The target is an EthD domain-containing protein from Actinomycetes.

Target sequence: MTNAIMVVKTNPVGGREDEFNAWYSGQHVPEILRVPGFVGARRYVALDQPVDDGGDAGFRYVAIYEIEGPVPDALAALGAAGIEPSPAMDERTSVAVYTTFPPKP

Starting minibinder sequence: QNELEELLQALIAAIIAFIQAMIKMYRKWRKRKAARAENGDDGDLLSLLGDADDDRRMRLAFRLMFYFLMEPIRQYAERFEELKEEEEEEQQ

Predicted complex (target, then binder):
């Protein structure tokens, strides 16, 4: 049973969007799904071109990963996996983890 | 006291894993840089463009590894505080 999600917001480097998407969908997502605890993934793209205001509206792509089991174990396994991002991914990123609501006691 | 020792050992292991991941990424970066120097002049345009991509990749990889490895450390610290609070409640 999924008990958390990891929400990753990213942008391609200007002029490298096709490279970014091919890498992200073809390689990056499968690599993450091989990490213990990561059991599902889905990518989304902004409906409109986001206006860069320094907040969440400044990201064009979102990947949502489903986590099953203890979150600290899954994140430690992800960090230890040595997965390298593509240079076609812009350095500004947003990563957040959310657990089920209501929160467990 | 074994639970506190196990948490301390987990924290030490997480720090060691972080250092090992950093060294591994640094070695990959050095290998790519050495391979480009062997195939051409360090100062030519194609080599500089490859260096910039590798530098960007390394900076991003480091930041993400730091983020993912620090979160388990935070969670282990919270569990340590929970166990201390439970001990104090049981002793009242």
């Amino acid at each position: 049973m999924t008990n958390a999600i990891m929400v990753v917001k990213t942008n391609p480097v200007g002029g490298r969007e096709d490279e970014f998407n091919a890498w992200y969908s073809g390689q990056h997502v499968p690599e993450i799904l091989r990490v213990p605890g990561f059991v599902g993934a889905r990518r989304y793209v902004a409906l409109d071109q986001p206006v860069d205001d320094g907040g969440d509206a400044g990201f064009r792509y979102v990947a949502i990963y489903e986590i099953e089991g203890p979150v600290p174990d899954a994140l430690a396994a992800l960090g230890a996996a040595g997965i390298e991002p593509s240079p076609a991914m812009d350095e500004r990123t947003s990563v957040a983890v959310y657990t089920t609501f209501p929160p467990k006691p | 006291q074994n639970e506190l020792e196990e948490l301390l050992q987990a924290l030490i292991a997480a720090i060691i894993a972080f250092i090992q991941a950093m060294i591994k990424m640094y070695r990959k970066w050095r290998k790519r840089k050495a391979a480009r120097a062997e195939n051409g002049d360090d100062g030519d345009l194609l080599s500089l463009l490859g260096d910039a991509d590798d530098d960007r990749r390394m900076r991003l990889a480091f930041r993400l590894m730091f983020y993912f490895l620090m979160e388990p450390i935070r969670q282990y610290a919270e569990r340590f505080e929970e166990l201390k609070e439970e001990e104090e409640e049981e002793q009242q």

All structures and binding effects described here are computed rather than measured, and they may be mistaken.

The Q75K+Y76W variant is thought to bind about as well as the starting design. Binder position 75 rests against target P72 as either glutamine or lysine, while the larger ring at 76 only grazes target D73 and A76. Binder K28 also loses its salt bridge to target E84. Neither replacement finds a substantial new contact, and neither is kept.

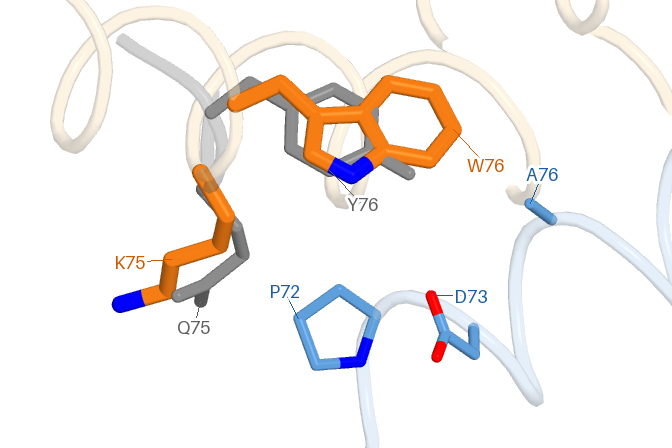
Q75K+Y76W beside target P72, D73 and A76, with old side chains gray, new ones orange and target residues blue. Here and below, any dashes link polar atoms that lie close in one sampled model; the text counts only contacts that most of the models share.

With R63Y+L69F, predicted binding deteriorates sharply. Binder R63 had hydrogen-bonded to target T93 and the backbone of E91, and L69 had lain against target A76 and G79. Tyrosine cannot reproduce arginine's array of hydrogen-bond donors, and phenylalanine may crowd the target helix. The variant cannot be placed reliably on the target, so both explanations remain conjecture.

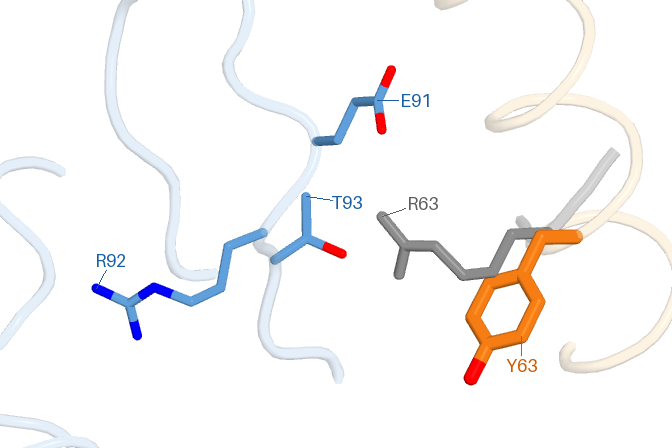
R63Y near target E91, R92 and T93, with the variant laid onto the earlier design's pose.

The modelled grip of K28G+L64P+M65L+F68I loosens greatly, and no dependable binding arrangement emerges. Glycine removes the binder side chain that paired with target E84, and isoleucine replaces a ring that touched target M6, L78 and V95. Binder L64 and M65 made only glancing contacts, but proline at 64 lacks the backbone hydrogen that a helix needs. Distortion of the second helix is a plausible cause, though not an isolated one.

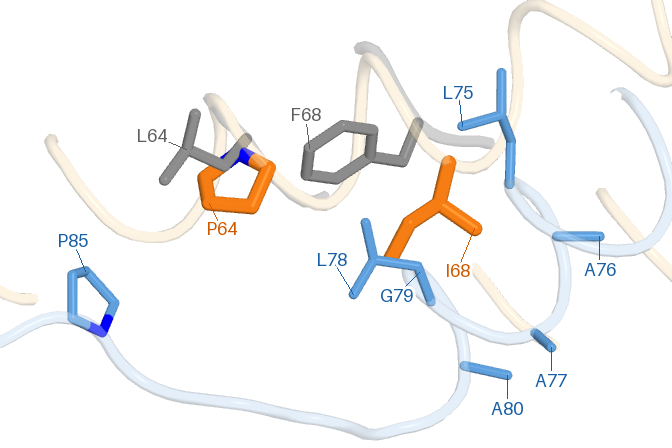
F68I and L64P near target L75 through A80 and P85, superimposed on the earlier design's pose.

Variant N2T+R57V+L64W+E71I brings a predicted gain in affinity. Where binder L64 only brushed the target, tryptophan packs against M89, T93 and V95 and hydrogen-bonds to T93. Binder position 57 trades arginine's contacts with target E84 and P87 for valine's with P85 and P87. I71 meets target L75 as glutamate did, but without putting a charge beside a leucine, and position 2 stays out of contact. A closer match of nonpolar surfaces probably helps, although the credit cannot be divided. All four replacements enter the best design so far.

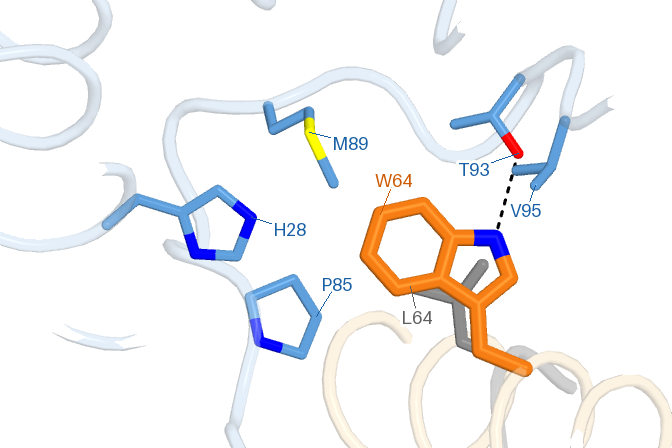
L64W among target H28, P85, M89, T93 and V95.

The K28R+F68V variant is expected to bind about as well as the best design so far. On the binder's first helix, arginine turns a marginal contact with target E84 into a salt bridge and hydrogen-bonds to the backbone of G82. Valine at 68 keeps target L78 and picks up L75, but gives up M6, G79 and V95. Gains and losses may cancel, and the pair is set aside.

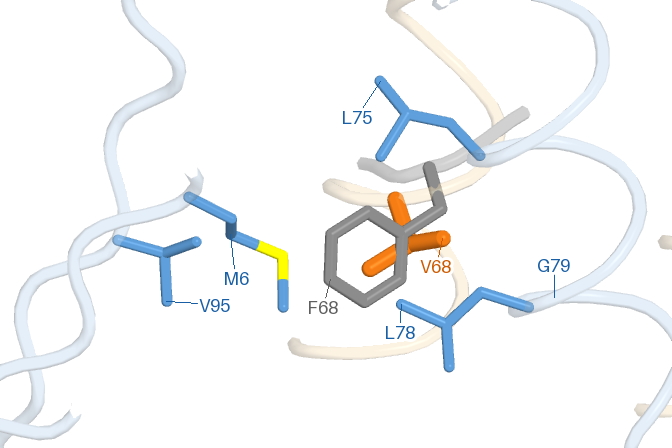
F68V beside target M6, L75, L78, G79 and V95.

For M25L+D53L+A61Q+Y76F, computed binding falls steeply, leaving no trustworthy model of the complex. Leucine at binder position 53 cannot keep the salt bridge to target R16, and phenylalanine at 76 lacks the hydroxyl for a hydrogen bond to target D73. Binder M25 had covered target G82 and E84, while A61 sat just beside P85, where glutamine may not fit. Any of these changes could contribute.

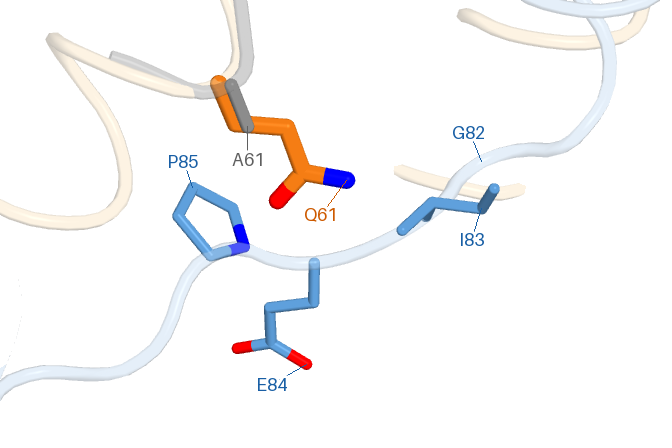
A61Q next to target G82, I83, E84 and P85.

The predicted hold of L60K+P72F on the target weakens. Lysine at binder position 60 adds hydrogen bonds to target T93 and the E91 backbone, but loses leucine's contact with M89. Phenylalanine at binder position 72 meets the same target residues as proline did, P72 and A76. A charge in a partly nonpolar site or an oversized ring may outweigh the new hydrogen bonds.

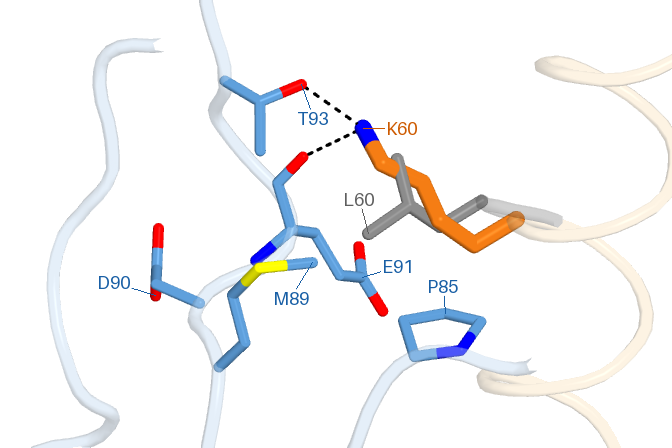
L60K among target P85, M89, D90, E91 and T93.

Variant M25Y+K28S+R56F+F68M shows a large loss of predicted affinity. Binder R56 had touched target E91 and hydrogen-bonded to the P87 backbone, a bond that a phenylalanine side chain cannot make. The other replacements put a ring where M25 met target G82 and E84, shorten the lysine near E84, and remove the ring from the patch around target L78. With no reliable pose to inspect, the cause remains open.

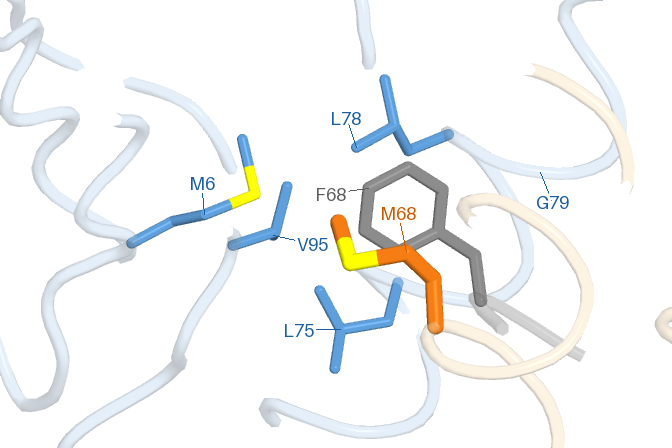
F68M near target M6, L75, L78, G79 and V95, shown on the earlier design's pose.

The R59M+L60Q variant is thought to leave binding essentially unchanged. Binder position 59 loses its salt bridge to target E91, while glutamine at 60 keeps target P85, releases M89 and hydrogen-bonds to T93. Elsewhere, binder K28 regains its salt bridge to E84 and W64 lets go of T93. The R59 ion pair seems dispensable in this setting, but the variant is not adopted.

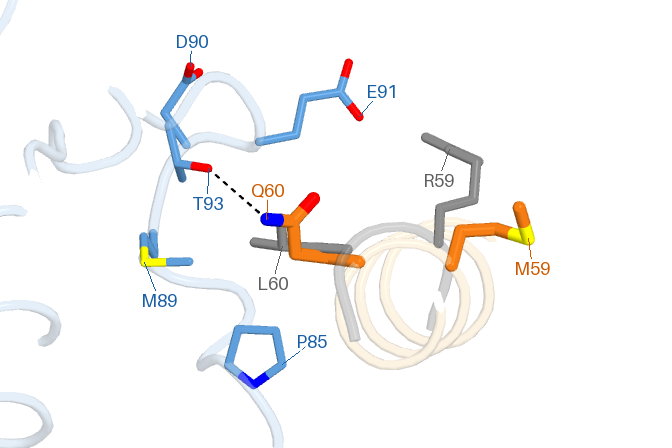
R59M+L60Q beside target P85, M89, D90, E91 and T93.

With K28R+P72L, predicted binding improves over the best design so far. Binder R28 forms a salt bridge with target E84, which lysine had scarcely reached. Leucine at binder position 72 keeps the contacts with target P72 and A76, and may suit the helix better than proline. Binder W64 also reaches target V8, and M65 settles on G79. K28R brought no net gain alongside F68V, which hints at a role for leucine without proving it. Both replacements are carried forward.

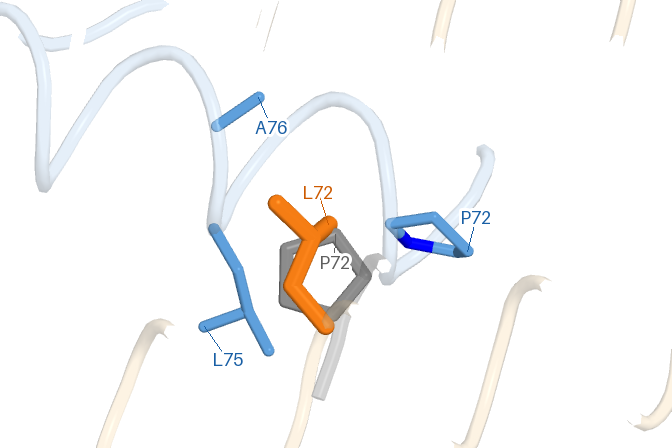
The binder's P72L against target P72, L75 and A76.

The computed grip of M25Q+L72W loosens. Glutamine at binder position 25 hydrogen-bonds to target E84 but loses methionine's contact with G82, and the salt bridge from binder R28 to E84 disappears. Tryptophan at 72 reaches only the target residues that leucine already covered. Both aromatic replacements at this position accompany a predicted decline, suggesting that bulk is unhelpful here, though neither comes alone.

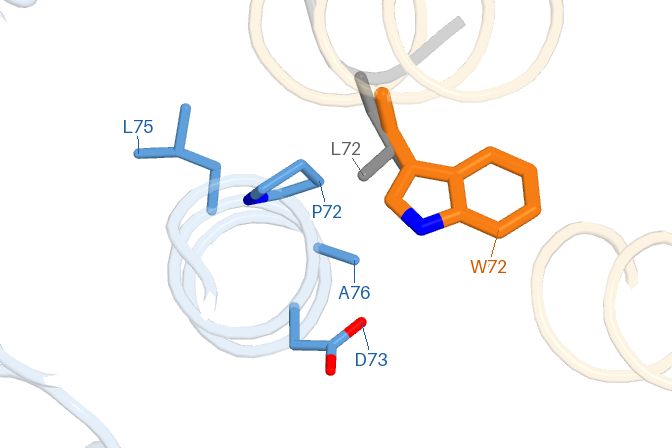
L72W beside target P72, D73, L75 and A76.

Variant Y67L+F68V gives a rise in predicted affinity. Binder Y67 had no lasting contact by this stage, and leucine lightly touches target T93 and V95. Valine at 68 again exchanges target M6 and V95 for L75 while retaining L78. Binder W64 now reaches L78 and I71 reaches V95, so removing the rings may let neighbouring side chains settle onto this nonpolar patch. Since F68V was earlier part of a neutral pair, any benefit from it may depend on its surroundings. This variant becomes the best design so far.

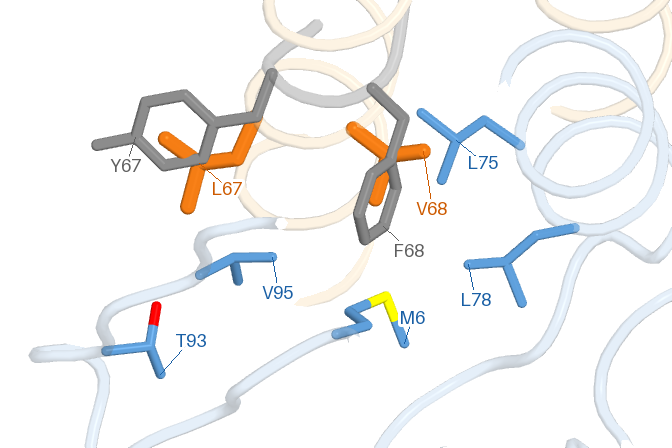
Y67L+F68V facing target M6, L75, L78, T93 and V95.

The V57I+Q75F variant is expected to be just as able to bind the target. Isoleucine at binder position 57 preserves valine's contacts with target E84 and P87. Phenylalanine at 75 spreads over target V71, P72, V97 and T99, where glutamine hardly touched P72, while binder L60 loses target M89. The broader contact yields no net benefit, and the pair is dropped.

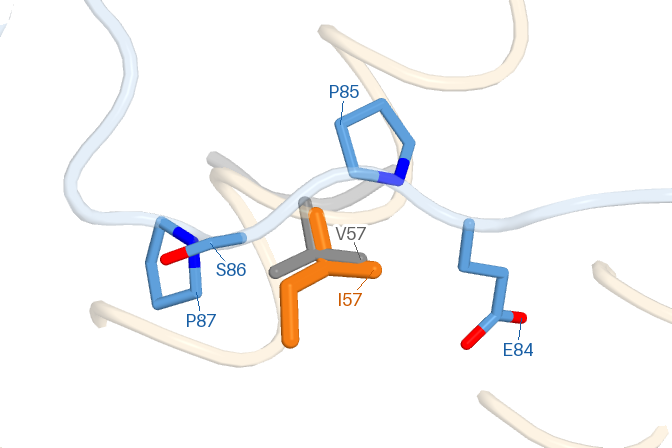
V57I alongside target E84, P85, S86 and P87.

For R56K+A77E, modelled binding stays much the same. Binder R56 had paired with target E91 while lying near the like charge of R16. Lysine has neither interaction, but stays on target P87 and hydrogen-bonds to the backbones of P87 and M89, apparently an even trade. Binder position 77 remains out of contact, and neither replacement is retained.

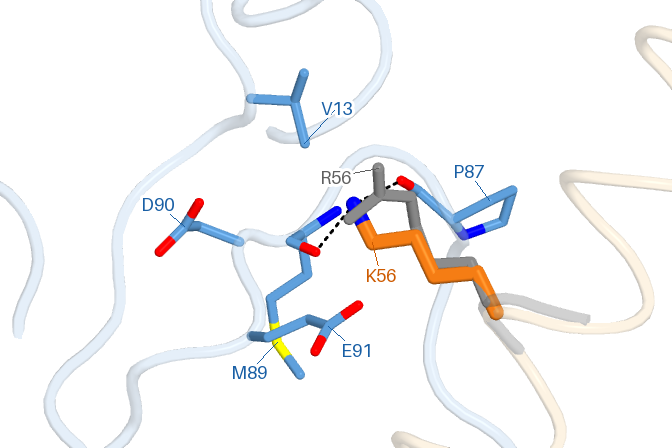
R56K near target V13, P87, M89, D90 and E91.

The predicted hold of M65A+Y76H slackens. Binder M65 had lain over target G79, which alanine no longer reaches, and histidine at 76 only skims target P72, where tyrosine had packed. Glycine leaves the surface of a helix open to a long side chain, and a proline ring pairs well with an aromatic face. Losing this coverage probably explains the decline.

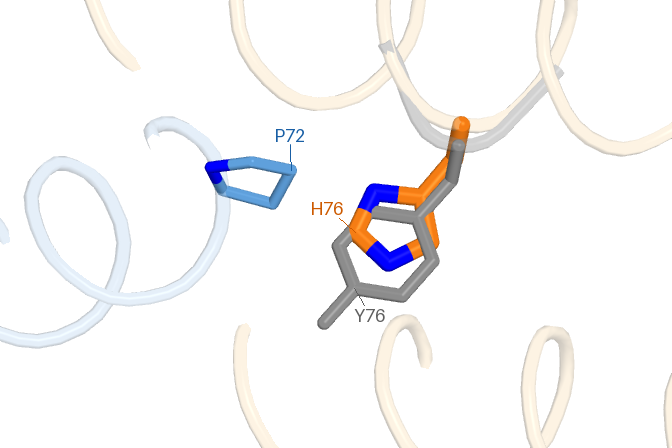
Y76H beside target P72.

Variant D53E+V68F+I71E+L72A is roughly level with the best design so far in predicted affinity. Glutamate at binder position 53 preserves the salt bridge to target R16. The restored F68 adds target M6, G79 and V95, whereas E71 keeps L75 but loses V95 and V97. Alanine at 72 still touches target P72, L75 and A76. The ring may compensate for what its neighbours give up, and the variant is not taken further.

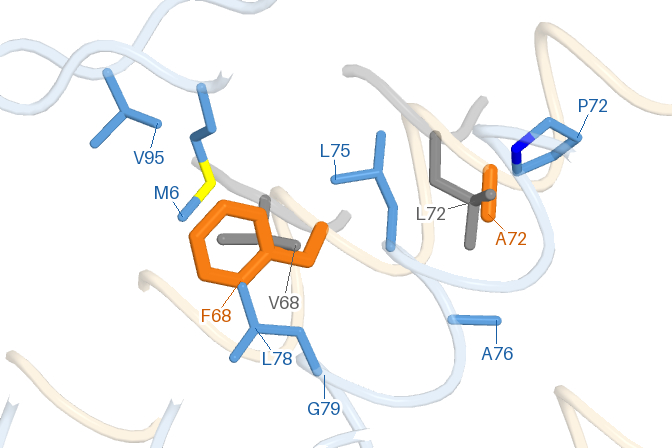
V68F and L72A among target M6, P72, L75, A76, L78, G79 and V95.

The E82R+L83A variant is thought to bind about equally well and is not kept. Both positions lie late in the binder's second helix and make no steady contact before or after, which probably explains why even a charge reversal matters so little.

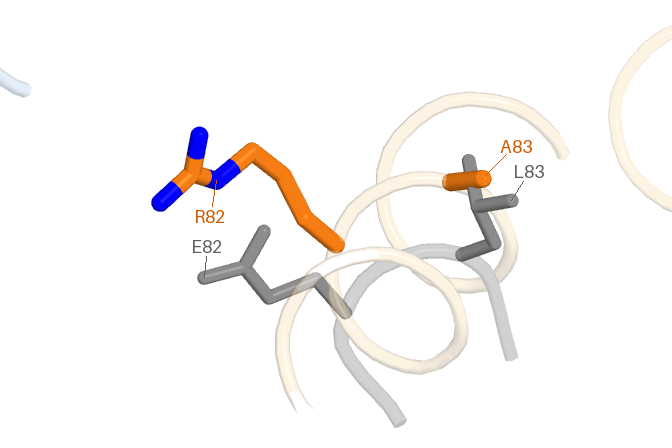
E82R+L83A, with no target residue close enough to be drawn.

With K33R+R79Q, computed binding is again little changed. Binder position 33 stays clear of the target with either basic side chain, and glutamine at 79 gains only a faint contact with target P72. Both seem peripheral to recognition, and neither replacement is adopted.

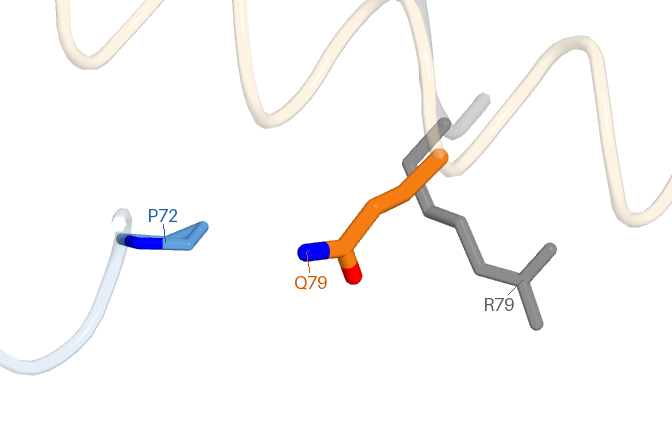
R79Q near target P72.

The modelled grip of A21Q+R28Q+V68L+L72A weakens. Binder Q21 keeps alanine's contact with target A80, hydrogen-bonds to its backbone and reaches G82, but Q28 forfeits the salt bridge to E84. Leucine at 68 holds target L78 without L75, and alanine at 72 holds L75 without P72 or A76. Binder I71 also loses target V95. L72A was tolerated in an earlier combination, so the lost ion pair and the thinner packing as a whole are likelier explanations than alanine alone.

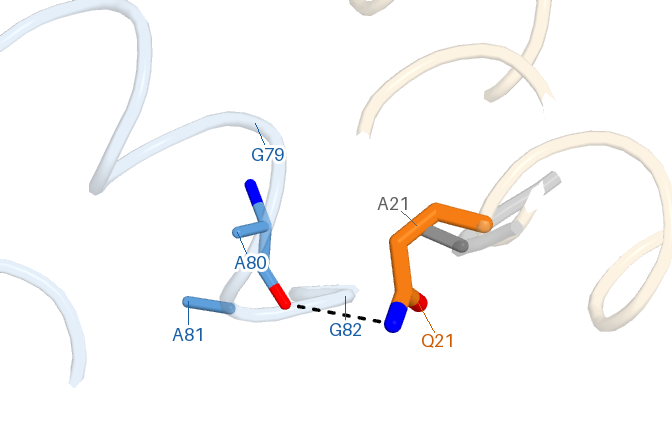
A21Q beside target G79, A80, A81 and G82.

The best design overall carries N2T+K28R+R57V+L64W+Y67L+F68V+E71I+P72L. It is predicted to bind far better than the starting design, and its interface is modelled with confidence.

Final sequence: QTELEELLQALIAAIIAFIQAMIKMYRRWRKRKAARAENGDDGDLLSLLGDADDDRVMRLAFRWMFLVLMILIRQYAERFEELKEEEEEEQQ

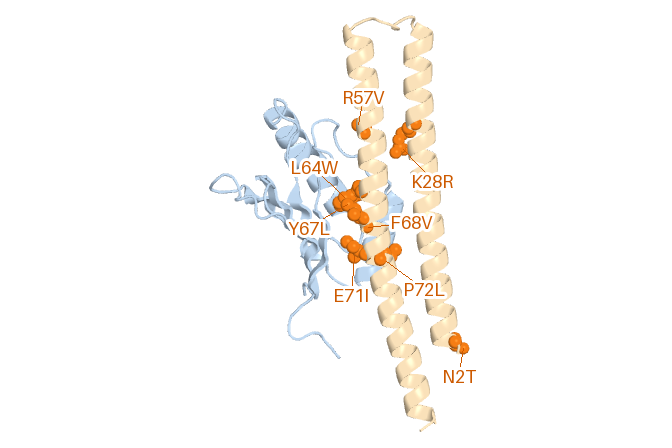
The final complex, with the target pale blue, the binder pale orange and side chains that differ from the start shown as orange spheres.

The predictions favor nonpolar coverage of the target helix from P72 to A80 and the adjacent strand residues V95 and V97. Binder W64, V68, I71 and L72 supply its centre, with F18, A21, M65 and Y76 around them. These positions appear to work as a group: valine or phenylalanine can serve at 68, depending on its neighbours, and the best design has aliphatic side chains at 71 and 72. Along the target loop from G82 to M89, the models favor the nonpolar surfaces of binder M25, V57 and L60.

Around this packing, the favored design matches the target's charges. Binder R28 and R32 pair with E84, an acid at 53 pairs with R16, a basic residue at 56 lies by P87 and E91, and R63 hydrogen-bonds to the backbone near E91 and T93. The salt bridge from R59 appears more expendable.

Because replacements come in combinations, the cautions are tentative. The predictions disfavor proline at binder position 64, large rings at 72, lysine at 60, shrinking 65 and 76 together, and replacing M25 or removing the polar groups at 53, 56 and 63. Extra hydrogen bonds or broader contact at the rim do not by themselves promise better predicted binding.